# Side-chain replacements in a nanobody against a cAMP phosphodiesterase

The target was a cAMP phosphodiesterase from Synechococcales.

Target sequence: MRPLLVASLLLSPLALPGRAEAAPATREDMTLYTRIAAINVCISRAAKVDFDTAVSIAGETIAQVLKGQHQGQIAQVGTQELSIDELRKGSINSAVIGAVDICPDEVPAEVKTKVQEAIQNNGGG

Starting nanobody, numbered sequentially along the chain: QVQLVESGGGLVQVGGSLRLSCVVSGSIPSAYILGWYRQAPGKRREMVADISSYGSTDYAGSVKGRFTISRDNAKKTSYLQMNNVKPEDTGVYYCRLLHFGSYWGQGTQVTVSS

Structure prediction before any mutation:
Amino acid sequence: MRPLLVASLLLSPLALPGRAEAAPATREDMTLYTRIAAINVCISRAAKVDFDTAVSIAGETIAQVLKGQHQGQIAQVGTQELSIDELRKGSINSAVIGAVDICPDEVPAEVKTKVQEAIQNNGGG
Amino acid sequence: QVQLVESGGGLVQVGGSLRLSCVVSGSIPSAYILGWYRQAPGKRREMVADISSYGSTDYAGSVKGRFTISRDNAKKTSYLQMNNVKPEDTGVYYCRLLHFGSYWGQGTQVTVSS
Repeated sequence: MRPLLVASLLLSPLALPGRAEAAPATREDMTLYTRIAAINVCISRAAKVDFDTAVSIAGETIAQVLKGQHQGQIAQVGTQELSIDELRKGSINSAVIGAVDICPDEVPAEVKTKVQEAIQNNGGG
Repeated sequence: QVQLVESGGGLVQVGGSLRLSCVVSGSIPSAYILGWYRQAPGKRREMVADISSYGSTDYAGSVKGRFTISRDNAKKTSYLQMNNVKPEDTGVYYCRLLHFGSYWGQGTQVTVSS
């Protein structure tokens, strides 16, 4: 019988415990983050989480990533540091918009209607 | 290239009413938050109210119950209805469009005469 050597893994500090430099979130970052937030809403709704709770969790998650990884800066905005409240509001709004696209049946009808009306009337840029 | 143009500012008597408008034009994102901020001389710019693309509103405590924000998506316009105004409501009022980025109007002066 071969004895299984269980190597003692020392719980080391993270290889990069500090950041050398924080960079603003790129367009690619924002596309990914907002898509993740929208998918998270859809999954939470399928799991019977009420809509307001689902969007709050998804939005807060992205807002904290923006604050922690990017110092609240988004390249499309410039170098201005956004407050946590601004990041929350923007992240929740994007998660709701994305959820209407991905899982429209998981969004309350009134919310879906208002989002669809806003998108149609704005002409999409 | 988003442009915000405020209108409706001016002189108003204490206890009176005033309606501010903000028209959005240019290359507008598909969805955005519209807000009103104000700045009194010697003070920091402060949030007054905002409204999401799906109709959720938020108000500063100092204006809740007196001010109402609304939006007309067809006209790409935000409104701030200011009722029962007080001297502390005096300042330059700025419209804001937020879609992770912020666009600001040039501001409109509101002066509450005592």

All structures and effects on binding were computed rather than measured, reflecting how a structure prediction model judged each interface.

## S30I

Binder Ser30 in CDR1 became isoleucine; its contacts were unknown because the starting design could not be placed reliably. With S30I, the binder was predicted to hold the target about as firmly. Ile30 lay against target Ile119 and its backbone hydrogen-bonded to target Asn122, without evident benefit. The starting design remained the reference.

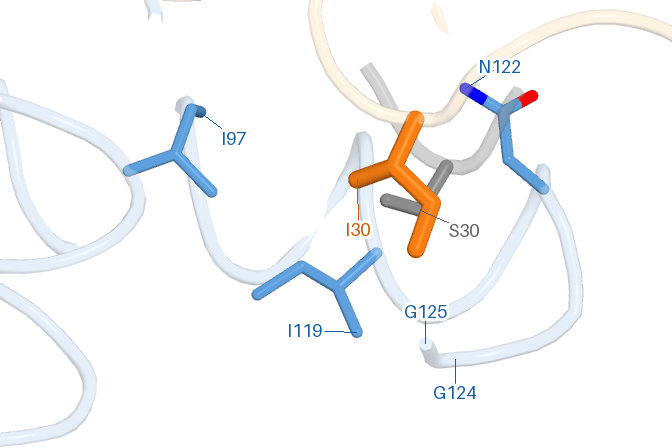
S30I near target Ile97, Ile119 and Asn122, with the old side chain gray, the new one orange and target residues blue. Each close-up shows one of several predicted models, with close polar atoms joined by dashes; the discussion ignores those that don't recur across predictions.

## I28T, L98F and F100M

This variant changed binder Ile28 in CDR1 and Leu98 and Phe100 in CDR3, none with known contacts. Its predicted affinity declined. No dependable pose emerged to explain why, and the three effects could not be separated.

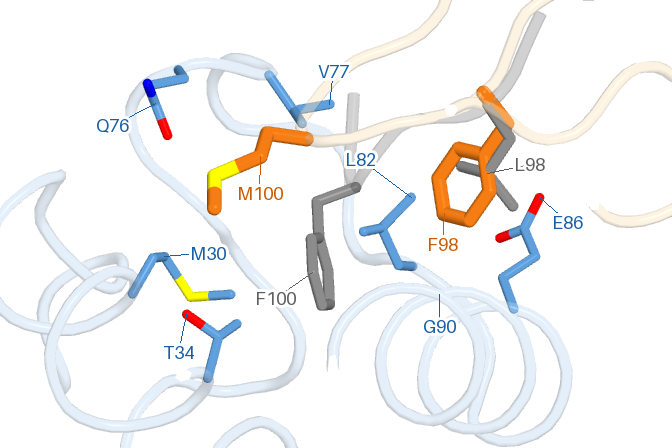
F100M and L98F near target Met30, Leu82, Glu86 and Gly90.

## S52A

Binder Ser52 in CDR2, its partners also unknown, lost its hydroxyl. Adding S52A was expected to make binding tighter, and the variant became the reference. The binder now had a defined pose, with Ala52 grazing target Asn93. Removing a poorly satisfied polar group may have helped, but so light a contact explained little.

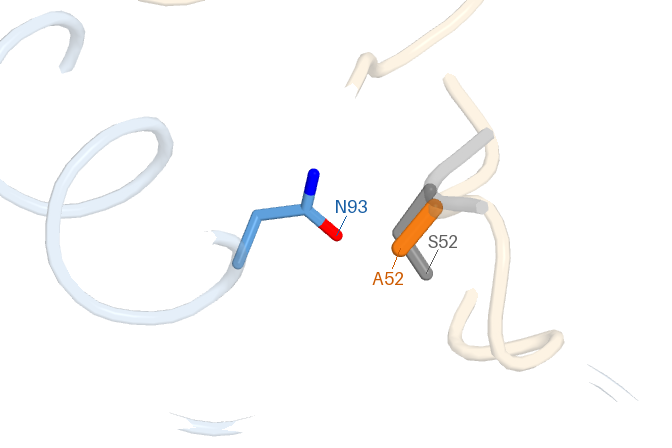
S52A beside target Asn93.

## S30V

Valine replaced binder Ser30, whose backbone hydrogen-bonded to target Asn122. The computed effect on binding was roughly neutral, and the reference stood. Val30 kept that bond and met target Ile119, while binder framework Lys76 stopped packing against target Asn121, possibly an even trade.

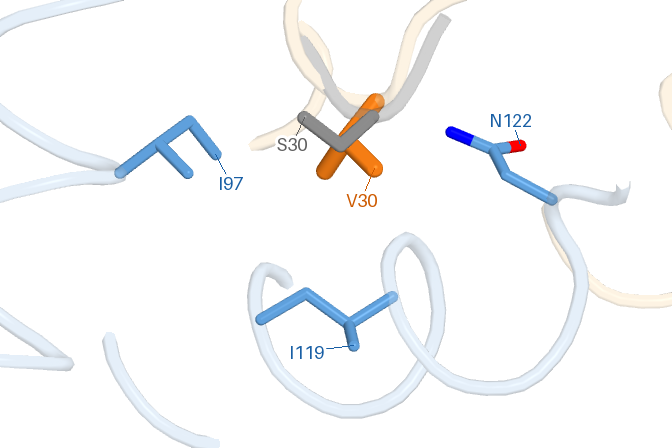
S30V near target Ile97, Ile119 and Asn122.

## Y54F

Binder Tyr54 in CDR2, which rested against target Asn93, Val96 and Val111, became phenylalanine. The modelled complex bound far less tightly than the reference. Its pose became uncertain. Since only the hydroxyl had gone, that group appeared important, although no hydrogen bond had been identified for it.

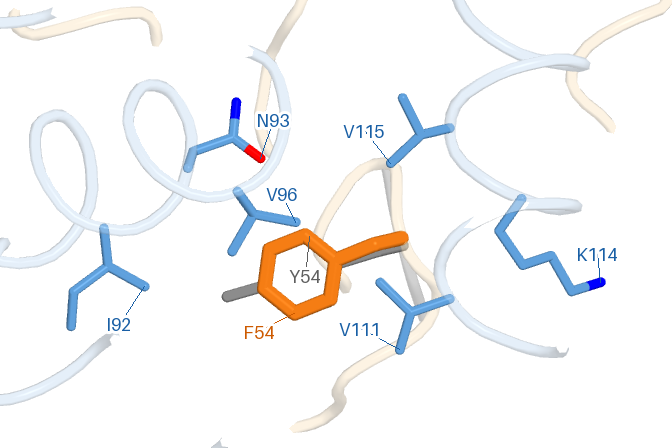
Y54F among target Ile92, Asn93, Val96 and Val111.

## S53R, D58N and L98Y

In the binder's CDR2, Ser53 hydrogen-bonded to target Asn93 and Asp58 formed a salt bridge with target Lys89; binder Leu98 only brushed target Glu86 and Lys89. With all three replaced, the binder was predicted to hold the target far less firmly. It could not be placed reliably. Losing the acid or adding a bulky cation could have contributed, but this variant isolated neither.

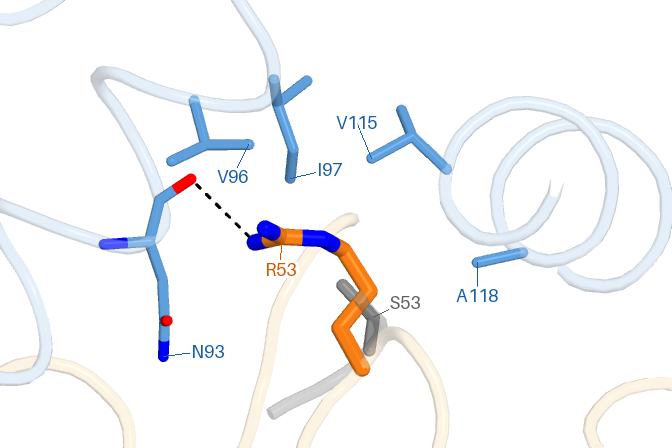
S53R near target Asn93, Val96, Ile97 and Ala118.

## D58N

Binder Asp58, the salt-bridge partner of target Lys89, was changed alone to asparagine. The predicted affinity declined, and no trustworthy pose remained. Asparagine is nearly the same shape but neutral, which pointed to the charge as the useful feature.

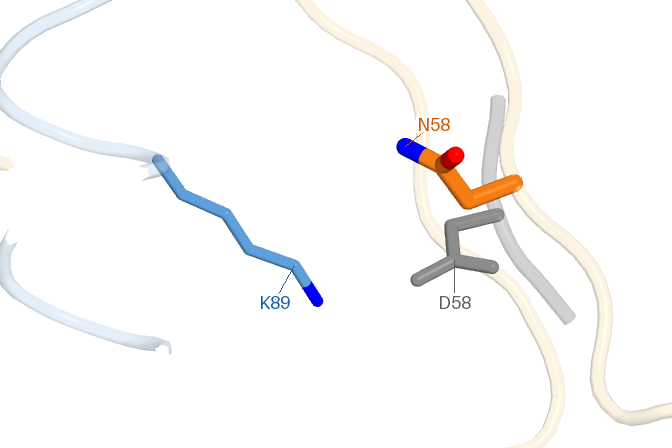
D58N beside target Lys89.

## D58W

Tryptophan replaced the same binder aspartate opposite target Lys89. Adding D58W was expected to make binding weaker. The pose was again unresolved. An aromatic ring can stack against lysine, but apparently neither ring nor amide substituted for the ion pair.

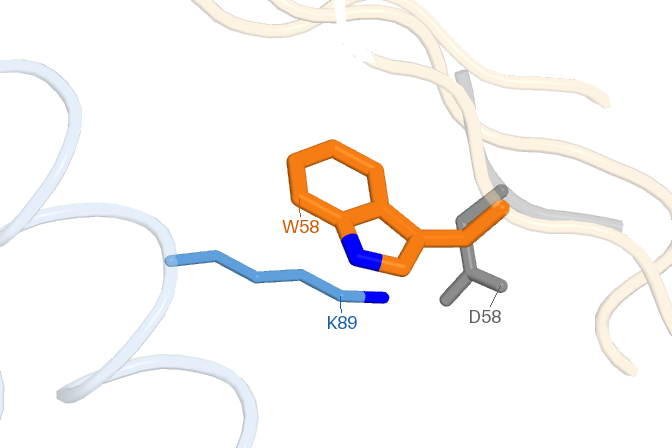
D58W beside target Lys89.

## S102G

Binder Ser102 in CDR3, in marginal contact with target Glu86, became glycine. The computed effect was about neutral, and the replacement was not kept. Gly102 had no persistent target contact, suggesting that the serine had contributed little.

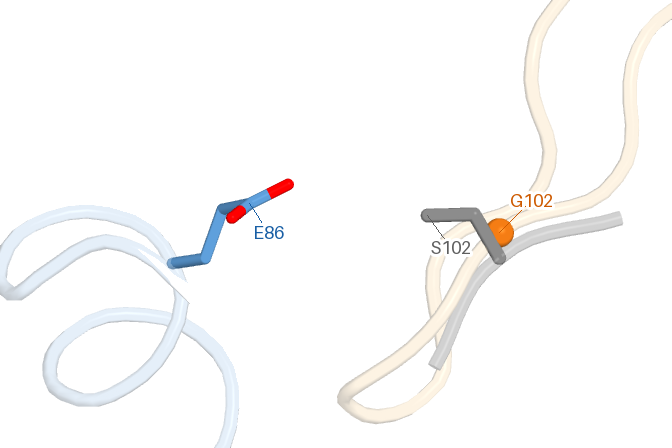
S102G near target Glu86.

## R96Q

Glutamine replaced binder Arg96 in CDR3, which formed a salt bridge with target Glu86. The modelled complex bound about as tightly as the reference, which was retained. Gln96 made no lasting contact, and binder Pro29, Asn73 and Lys76 lost contacts with target Asn122, Glu117 and Asn121, respectively. This salt bridge seemed dispensable, though the contacts did not show why the losses were tolerated.

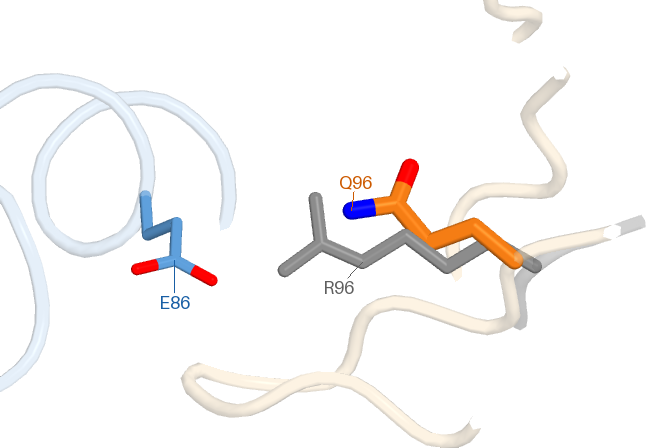
R96Q near target Glu86.

## P29D, H99Y and F100E

Three binder residues changed together. Pro29 in CDR1 had a backbone hydrogen bond to target Asn122. In CDR3, His99 had no stable partner, while Phe100 packed against target Met30, Thr34, Leu66, Ile74, Gly90, Ser91 and Ser94. With these replacements, the binder was predicted to hold the target more firmly, and it became the reference.

Asp29 formed a salt bridge with target Arg27. Tyr99 took over much of the phenylalanine's site, covering target Met30, Leu66, Ile74, Gly90 and Ser91 and hydrogen-bonding to Ser91. Glu100 only skimmed target Gln76, Val77 and Ser94. Among other shifts, binder Tyr37 gained a hydrogen bond to target Glu86, and binder Lys76 lost one to the backbone of target Asn121. The ring exchange and new ion pair plausibly helped, but no single replacement could be credited.

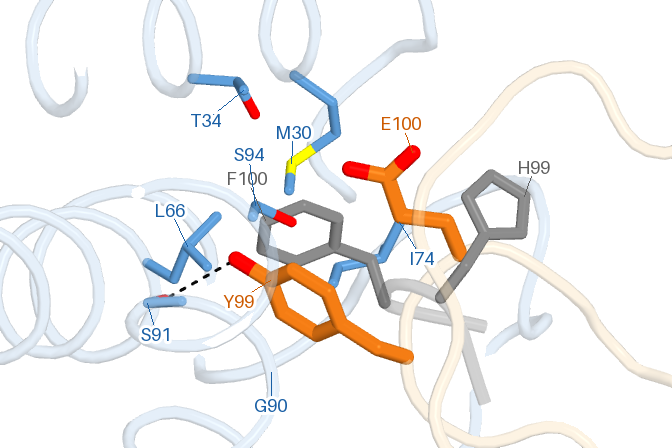
F100E and H99Y near target Met30, Leu66, Ile74 and Ser91, with the old binder laid onto the new pose.

## Y54I

Isoleucine replaced binder Tyr54, still seated against target Asn93, Val96 and Val111. The predicted affinity declined sharply, leaving no reliable pose. Together with Y54F, this suggested that hydrophobicity alone was insufficient and that the site favored the whole phenol group.

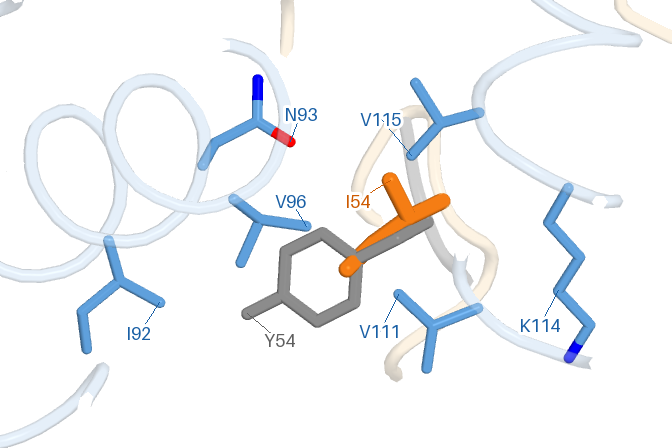
Y54I among target Ile92, Asn93, Val96 and Val111.

## S53K

Binder Ser53, now hydrogen-bonded to target Asn93 through both backbone and side chain, became lysine. Adding S53K was expected to make binding much weaker. The binder had no settled placement. As in the arginine-containing variant, either length or positive charge could have been responsible.

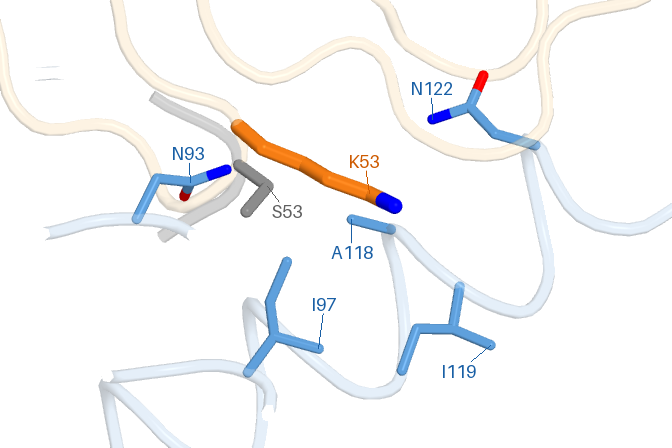
S53K near target Asn93, Ile97, Ala118 and Asn122.

## S53E

Glutamate replaced the same binder serine at target Asn93. The computed effect on binding was positive, and this variant became the reference. Glu53 kept both bonds to Asn93, added one to target Asn122 and lay against target Ile97 and Ala118. Binder Ala52, Tyr54 and Tyr99 also gained packing with target Asn93, Ile92 and Leu87, respectively. A longer side chain evidently fitted, so lysine's difficulty was more likely its cationic tip, which cannot accept hydrogen bonds from amides as a carboxylate can.

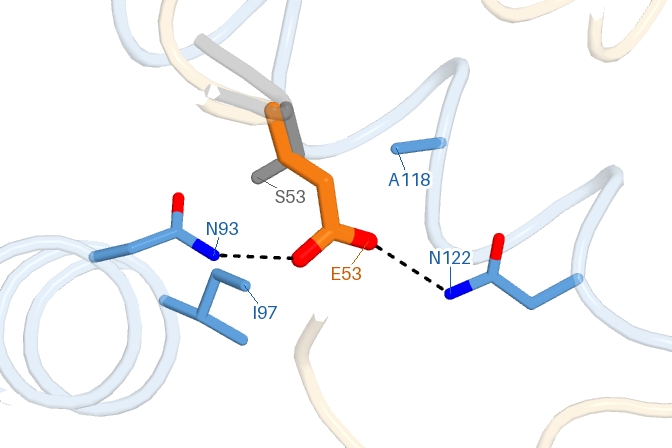
S53E near target Asn93, Ile97, Ala118 and Asn122.

## D50G

Binder Asp50 in CDR2, which packed against target Lys89 and formed a salt bridge with it, became glycine. The modelled complex bound far less tightly than the reference. No clear pose survived, probably because the ion pair was gone, although added backbone flexibility could also have mattered.

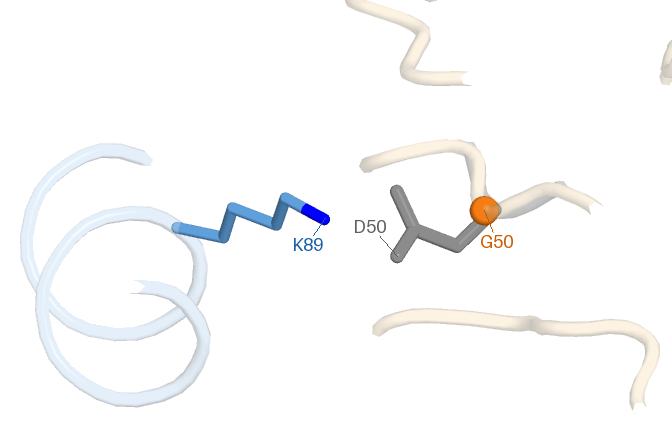
D50G beside target Lys89, with the variant laid onto the earlier design's pose.

## D50P, E53G and Y99F

This variant altered binder Asp50, paired with target Lys89; binder Glu53, bonded to target Asn93 and Asn122; and binder Tyr99, bonded to target Ser91 beside a hydrophobic patch. With these replacements, the binder was predicted to hold the target much less firmly. Its new contacts could not be determined. Each change removed a polar group used at the interface, and proline may have strained the backbone, but their shares were unknown.

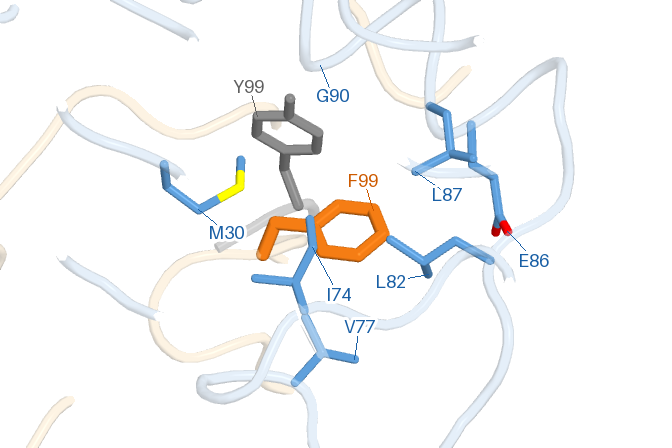
Y99F near target Met30, Ile74, Leu87 and Gly90, with the variant laid onto the earlier design's pose.

## G26N, S27L and E100T

The replaced CDR1 residues, Gly26 and Ser27, lightly touched target Asn122 and the glycines after it, while binder Glu100 by now rested on target Met30. The variant's predicted affinity declined. Asn26 found no steady partner, Leu27 grazed target Asn122, and Thr100 brushed target Gln76 and Val77. Binder Ile28 and Tyr32 lost hydrogen bonds to target Asn122, and binder Ala31 came away from target Ser94. CDR1 may have shifted, though no one replacement could be blamed.

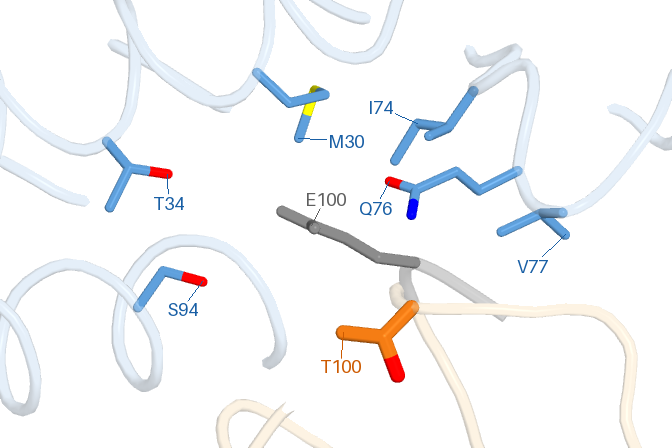
E100T near target Met30, Gln76, Val77 and Ser94.

## L98F

Binder Leu98, now packed against target Glu86, became phenylalanine. Adding L98F was expected to make binding much tighter, and the variant became the reference. Phe98 met the same glutamate, and binder Tyr54 gained a backbone hydrogen bond to target Asn93. The broader ring may have seated the binder better, but these modest changes did not fully explain the gain. Earlier, in the starting design and alongside I28T and F100M, this replacement had shown no such promise.

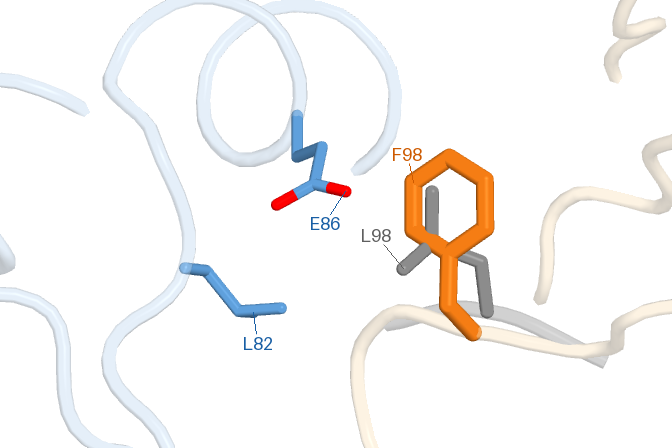
L98F near target Leu82 and Glu86.

## S30V with the accumulated replacements

Valine again replaced binder Ser30, which now only grazed target Asn122. The computed effect was strongly negative, and the reference stood. Val30 had no consistent target contact. Binder Glu53 lost its packing with target Ile97, and binder Tyr54 and Lys76 lost hydrogen bonds to target Asn93 and Gly124, respectively. The same replacement had been neutral before, so its cost apparently depended on the surrounding sequence and pose.

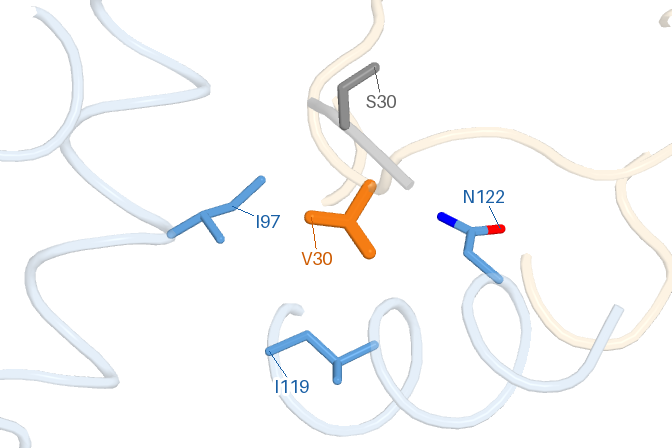
S30V near target Ile97, Ile119 and Asn122.

## The final design

The best design carried P29D, S52A, S53E, L98F, H99Y and F100E. It had a confidently modelled interface and was predicted to bind far better than the start.

Final sequence: QVQLVESGGGLVQVGGSLRLSCVVSGSIDSAYILGWYRQAPGKRREMVADIAEYGSTDYAGSVKGRFTISRDNAKKTSYLQMNNVKPEDTGVYYCRLFYEGSYWGQGTQVTVSS

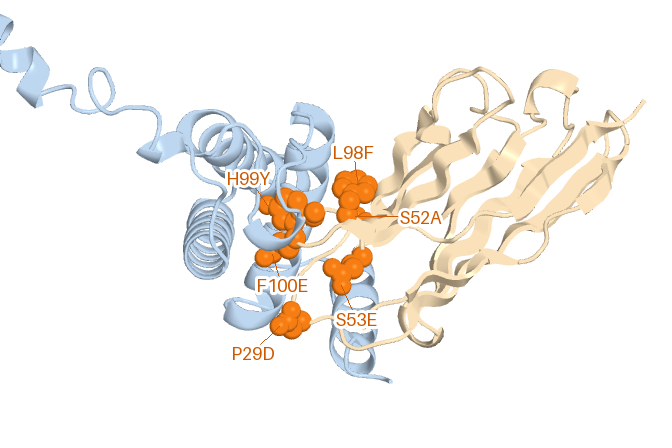
The whole final complex, with the target pale blue, the binder pale orange and side chains that differ from the start as orange spheres.

## What the predictions favored

In the binder's CDR2, the predictions favored Asp50 and Asp58 as acidic partners for target Lys89, a small Ala52 against target Asn93, and Glu53 bridging target Asn93 and Asn122. Binder position 54 needed tyrosine, among the residues tried, against target Ile92, Asn93, Val96 and Val111.

In CDR3, they favored aromatic Phe98 against target Glu86. Binder Tyr99 covered the hydrophobic patch around target Met30, Leu66 and Ile74 while bonding to Ser91, and Asp29 in CDR1 paired with target Arg27, but these two and binder Glu100 were supported only as a set. Binder Arg96 and Ser102 each tolerated the one replacement tried.

The predictions argued against removing either acid at target Lys89, placing a cation at binder position 53, or exchanging binder Tyr54 for a purely hydrophobic residue. Added bulk in CDR1 also warranted caution: branched side chains at position 30 never helped, and valine there was very costly in the final background.